# Side-chain swaps in a minibinder against a Caudoviricetes nucleoside deoxyribosyltransferase

The binder covered a mostly helical surface of the Caudoviricetes nucleoside deoxyribosyltransferase, where exposed hydrophobic side chains lay among charged ones.

Target sequence: MVELLRKFYIAGPMTGIEGHNFAKFDLFAKELRNQGYDVVSPAEVARTLPGEPGDLPYQDYVRADLKAMLECTDLVLMPGWGASRGAKMELDIAVFLHMRVWKINETFKLVRTQYGDTSVG

Starting minibinder, 71 residues: NDEDDRRYLIFGPQFRARLARMRRERGDDGDLSDDAYIDAKIRDYASDLGYDDPNLSPDEALRIVYAEVLN

Folding the sequences together gives this model.
Amino acid sequence: MVELLRKFYIAGPMTGIEGHNFAKFDLFAKELRNQGYDVVSPAEVARTLPGEPGDLPYQDYVRADLKAMLECTDLVLMPGWGASRGAKMELDIAVFLHMRVWKINETFKLVRTQYGDTSVG
Amino acid sequence: NDEDDRRYLIFGPQFRARLARMRRERGDDGDLSDDAYIDAKIRDYASDLGYDDPNLSPDEALRIVYAEVLN
């Protein structure tokens, strides 16, 4: 049995926020990597697409984010995620795919959530 | 391959059933019936992924878009 590589996808508010909230995504990605995790950030995904962030149709960013999230084993919910339409969609998909779901707080502490918990069995 | 089968079903009937459970887990207890809540969510997700065909059900539209994303 091949050991699963853990890879964390960060979900949180981006659309409609000044600067696409990239600074906040970058901060949480940096801190999670400092804690030893492999991380995928929507801010970094957006930067891999042609042009400046925001130049493409909104759906192009949503599709790129989803494709990147599907390569991850864990979802990390940033503060403010509950008001984010995109983060809610990513949570629904992550739960369906049996990804582990965490919340991260302003002091960078990861807390396991009940979302998608199927440990009863 | 279970992962491939699950990817094909990700916006199908099992996904809809999971949304009803997630509604309760998240505390999204508005006045809508579960069916109306789920339909609105699926339509929002299809729209966010760039597909909103009035001739298809939201579930069918999402499966098409999702297959394109995975392709």

Binding was never measured, and all structures and outcomes described here came from computational prediction.

At the start, the binder's first helix lay across target D92, I93, V95 and F96. Its second helix ran past target R85, M89 and D92 toward Y58, V62 and R63, and its third met target R63, L66 and L70. Each design made one swap in the running best, which was initially this starting sequence.

## Design 1: L49P

Our model suggested that L49P severely hindered recognition of the target. In the binder's second helix, L49 had rested against target V62, R63 and L66, with a hydrogen bond from its backbone to R63. The proline variant could not be placed reliably. Proline lacks a backbone amide hydrogen and may have distorted the helix, so leucine stayed.

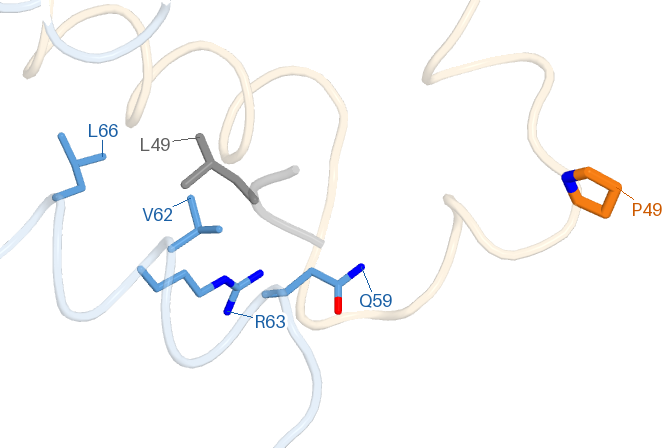
L49P is overlaid on the earlier pose near target Q59, V62, R63 and L66, with the old side chain gray, the new one orange and target residues blue. Dashes in these pictures mark polar contacts in a single prediction; a bond that most other predictions lack is treated as absent in the text.

## Design 2: R18F

When R18F was introduced into the running best, predicted binding improved. Arginine in the binder's first helix had lain against target V95 and F96. Phenylalanine kept both and also reached D92, and a nonpolar side chain probably suited this largely hydrophobic patch better.

Elsewhere, binder K41 gained a salt bridge to target D92, binder M22 drew away from target L91 and V95, and binder R26 lost its hydrogen bond to the target's K88 backbone. R18F was carried forward.

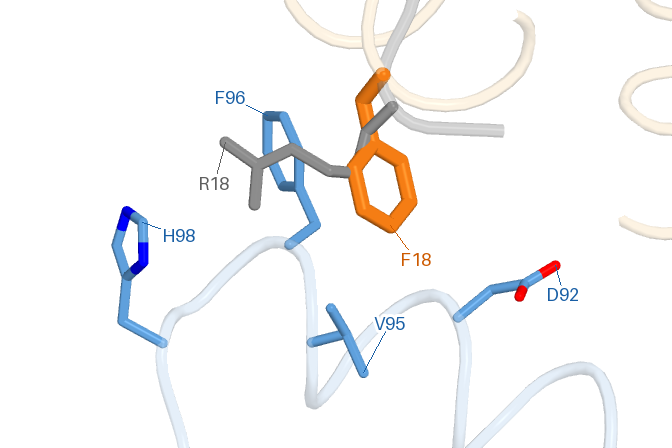
R18F is shown with target D92, V95, F96 and H98.

## Design 3: M22S

Versus the running best, M22S was predicted to bind worse. Methionine in the binder's first helix had only grazed target V95, and serine just brushed D92. Such faint contacts explained little, although serine's weaker tendency to form helices may have mattered. Methionine was retained.

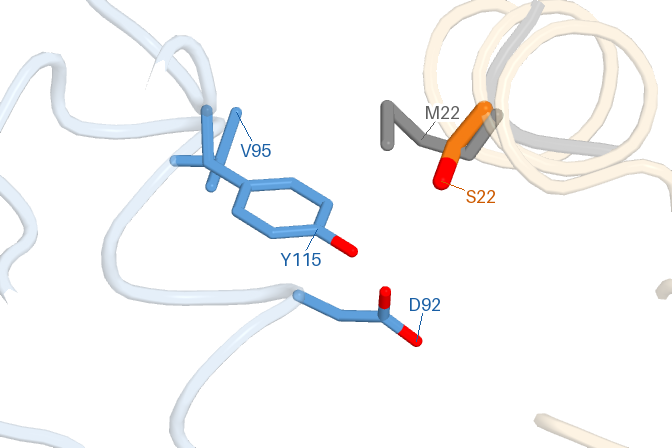
M22S is shown with target D92, V95 and Y115.

## Design 4: K41E

The model suggested that K41E greatly impaired recognition. From the binder's second helix, K41 had formed a salt bridge with target D92, whereas the glutamate variant had no dependable binding arrangement. Reversing the charge probably replaced attraction with repulsion, and the swap was dropped.

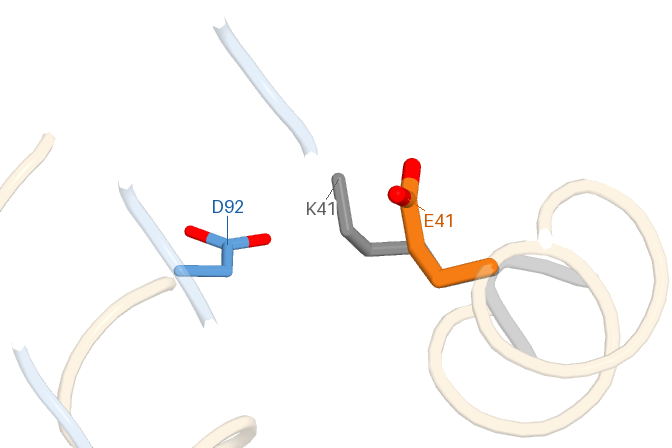
K41E is overlaid on the earlier pose beside target D92.

## Design 5: Y51Q

With Y51Q in the running best, computed binding declined. Tyrosine in this binder loop had made only glancing contact with target R63, and glutamine found no consistent partner. The ring may have supported the loop itself, but the contacts left the cause open. Tyrosine stayed.

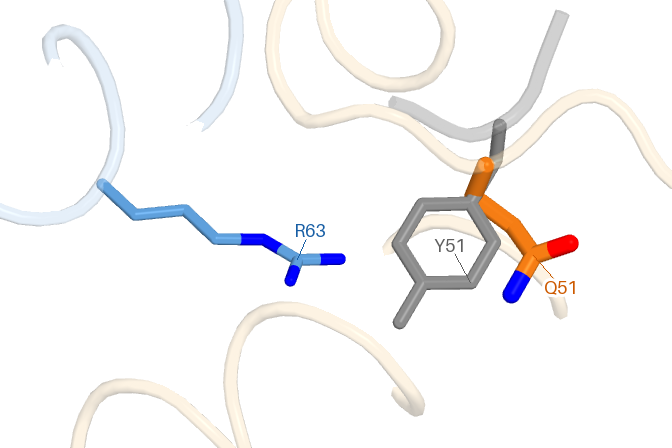
Y51Q is shown with target R63.

## Design 6: Y45L

Compared with the running best, Y45L was expected to bind far worse. Tyrosine in the binder's second helix had pressed against target M89 and D92 and hydrogen-bonded to D92. Leucine kept only M89, and binder D48 lost contact with target Y58. The shorter, branched side chain seemed unable to fill the space of a flat ring, and it was not kept.

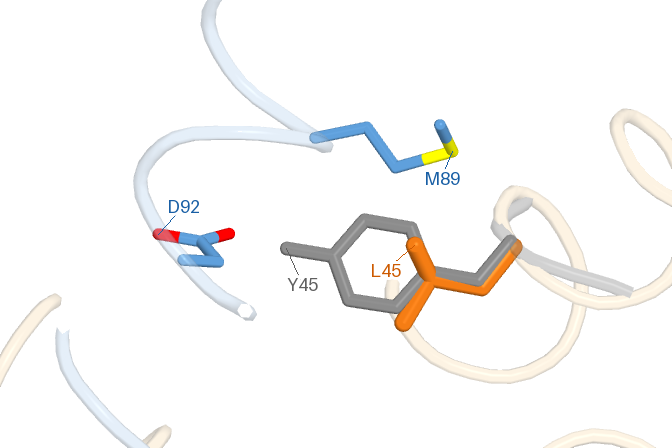
Y45L is shown with target M89 and D92.

## Design 7: D48Q

Our model suggested that D48Q greatly enhanced recognition. Aspartate in the binder's second helix had touched target Y58 and R85, forming a salt bridge with the latter. Glutamine gave up the bridge but hydrogen-bonded to Y58 and the R85 backbone while nestling among target Y58, V62, R85 and M89. Its extra methylene and its amide, which can both donate and accept hydrogen bonds, probably fitted this partly nonpolar site better.

Binder S47 also gained a hydrogen bond to target R85, and binder L70 reached target F96 and L97. D48Q joined R18F in the running best.

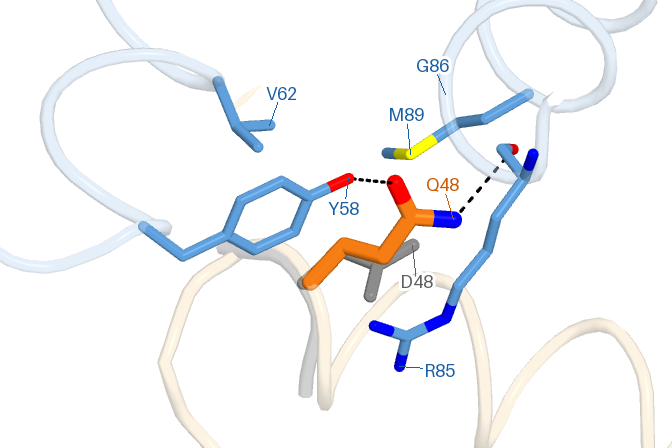
D48Q is shown with target Y58, V62, R85, G86 and M89.

## Design 8: Y45I

When Y45I was introduced, predicted binding fell sharply. Isoleucine kept target M89 and reached I93 and F96, but lost tyrosine's packing and hydrogen bond with D92. The binder shifted, its F18 leaving target D92 and F96 for Y115 and G116, and its D44 no longer resting on target R85. As with leucine, a branched aliphatic group appeared to be a poor substitute for the ring, despite the new contacts. Tyrosine remained.

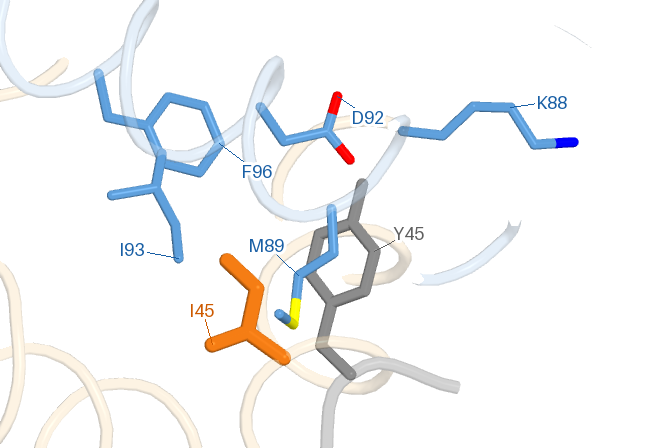
Y45I is shown with target K88, M89, D92, I93 and F96.

## Design 9: Q48I

Versus the running best, Q48I was modelled as binding far worse. Isoleucine still touched target V62, R85 and M89, but lost Y58 and glutamine's hydrogen bonds. The bond from binder S47 to target R85 also disappeared, and new packing by binder I10 and F15 did not compensate. The site apparently needed hydrogen bonding as well as bulk, so glutamine stayed.

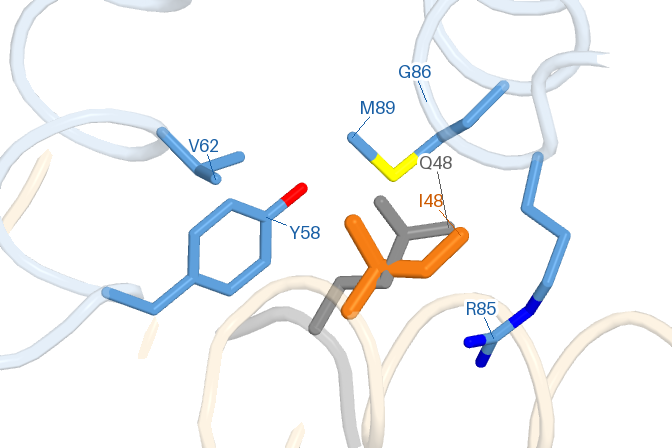
Q48I is shown with target Y58, V62, R85, G86 and M89.

## Design 10: F11V

The model indicated that F11V enhanced recognition. Both side chains met target F96 from the binder's first helix. In the third helix, binder V69 gained contact with target L66, while binder L70 lost target L97. The smaller valine may have let the helices settle more comfortably, though the contacts offered no clear cause. F11V was carried forward with R18F and D48Q.

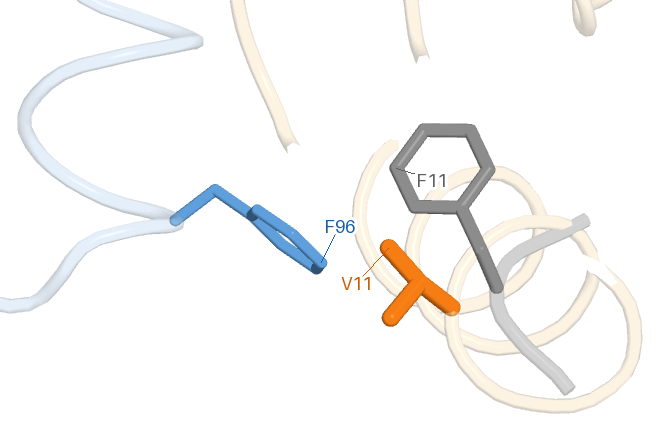
F11V is shown with target F96.

## Design 11: L49P

When L49P was introduced into this updated running best, modelled binding declined steeply. Binder L49 now lay against target M89, its backbone still hydrogen-bonded to target R63. With proline, no trustworthy placement emerged. The swaps adopted since the earlier attempt seemingly could not offset a disturbed second helix, and leucine was kept.

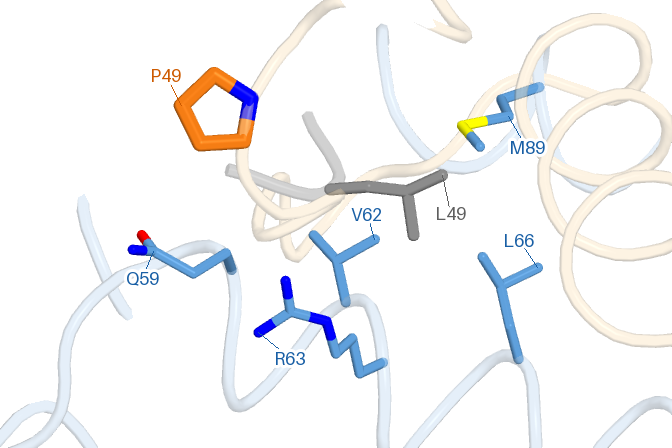
L49P is overlaid on the earlier pose near target Q59, V62, R63, L66 and M89.

## Design 12: G50H

Against the running best, G50H was predicted to bind much worse. Glycine, in the loop after the binder's second helix, had scarcely reached target Q59. Histidine rested against it, but binder V11 and Q14 lost target F96, and binder L19 lost target D92. Glycine permits backbone angles that strain other residues, so replacing it may have altered the turn and displaced distant contacts. Glycine stayed.

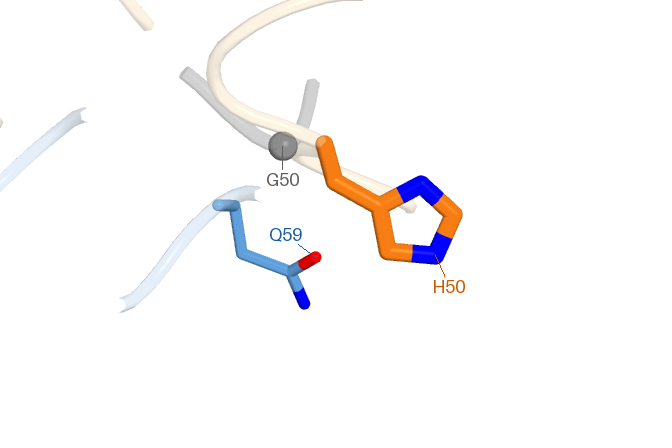
G50H is shown with target Q59.

## Design 13: F18V

Our model suggested that F18V left recognition essentially unchanged. Valine preserved the contacts with target V95 and F96 but not D92. Binder F15 gained target I93 and binder M22 gained target L91 and D92, while binder Q14 lost target F96. Together with R18F, this implied that nonpolar character mattered more here than an aromatic ring. The running best kept phenylalanine.

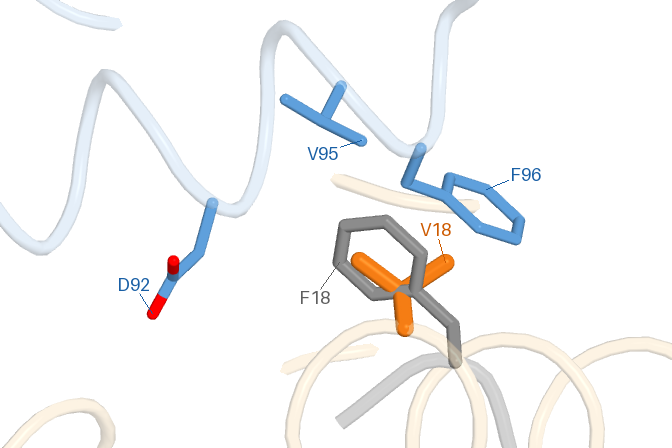
F18V is shown with target D92, V95 and F96.

## Design 14: F15W

Once F15W was introduced, predicted binding dropped heavily. Phenylalanine in the binder's first helix had leaned on target F96, and the model could not settle on a position for the tryptophan variant. The larger double ring may not have fitted the available space. The swap was set aside.

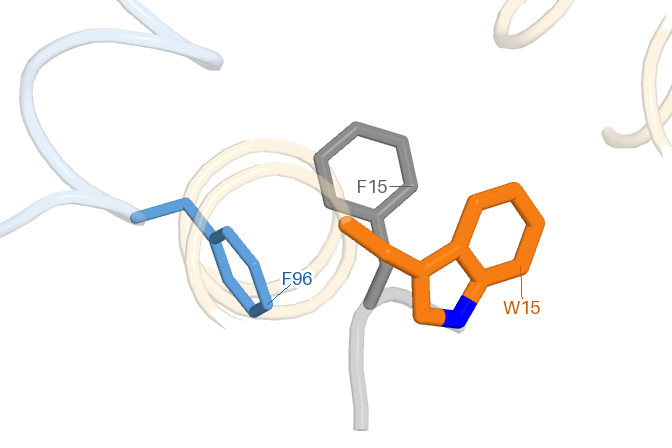
F15W is overlaid on the earlier pose beside target F96.

## Design 15: L19V

Relative to the running best, L19V was computed to bind far worse. Leucine had reached from the binder's first helix to target D92, whereas valine made no lasting target contact. Binder V11, Q48 and L49 also lost their respective contacts with target F96, V62 and M89. Valine is shorter and less suited to helices, which may have loosened packing across the interface. Leucine remained.

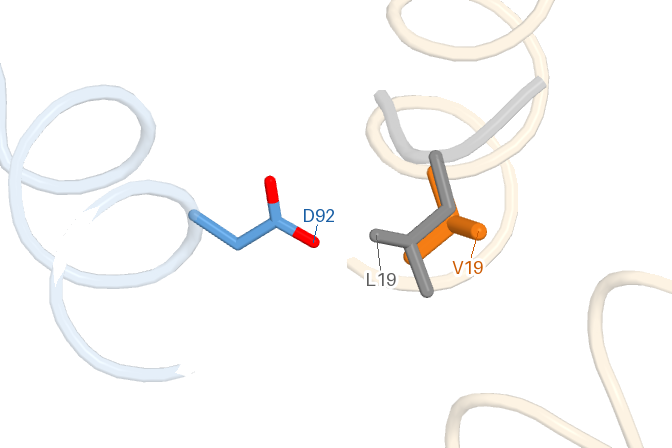
L19V is shown with target D92.

## Design 16: Y45F

The model suggested that Y45F had no appreciable effect on recognition. Phenylalanine lost the hydrogen bond to target D92 but still lay against M89 and D92. Set beside the leucine and isoleucine results, this pointed to the flat ring as the important feature, with the hydroxyl dispensable. The running best retained tyrosine.

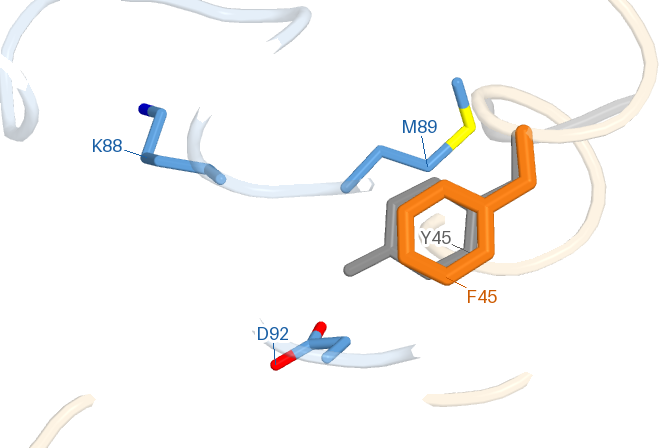
Y45F is shown with target K88, M89 and D92.

## Design 17: F15M

When F15M was introduced, expected binding weakened greatly. Methionine touched target F96 as phenylalanine had, but binder L70 lost its contact with that residue. This modest change did not fully explain so large a decline. Since tryptophan also fared badly, the position probably depended on phenylalanine's particular size and rigidity. The swap was not kept.

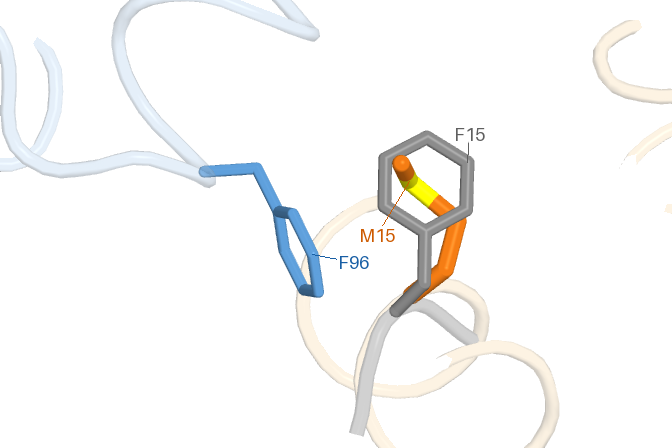
F15M is shown with target F96.

## The design with F11V, R18F and D48Q

The best design overall was design 10, which combined F11V, R18F and D48Q. It was predicted to bind far better than the start, and its interface was modelled with confidence.

Final sequence: NDEDDRRYLIVGPQFRAFLARMRRERGDDGDLSDDAYIDAKIRDYASQLGYDDPNLSPDEALRIVYAEVLN

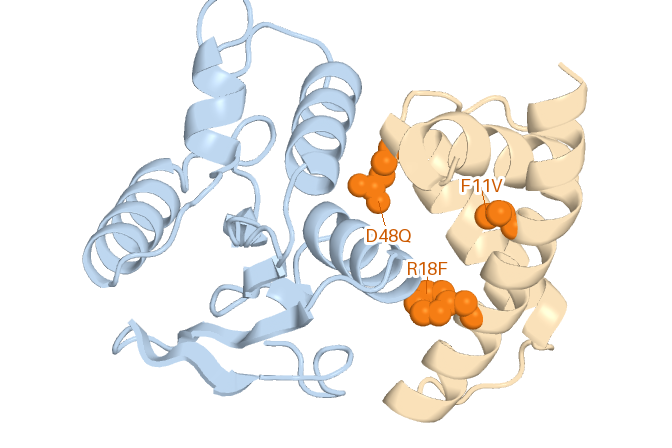
The whole final complex is shown with the target pale blue, the binder pale orange and the side chains changed by F11V, R18F and D48Q as orange spheres.

## What this target wants from a binder

On the binder's second helix, the predictions favored glutamine at 48, able to pack while hydrogen-bonding to target Y58 and the R85 backbone. They also favored a tyrosine or phenylalanine ring at binder 45 against target M89 and D92, lysine at binder 41 opposite target D92, and leucine at binder 49 beside target R63 and M89.

On the first helix, facing target D92, V95 and F96, they favored nonpolar side chains of suitable size: valine over phenylalanine at 11, phenylalanine at 15, either of those at 18, and leucine at 19. Binder M22, G50 and Y51 were also preferred to their replacements, despite hardly meeting the target.

The swaps to avoid most, by these predictions, were a negative charge at binder 41, a branched aliphatic residue at 45, isoleucine or a return to aspartate at 48, proline at 49, histidine at 50, a larger or more flexible side chain at 15, and a shorter one at 19.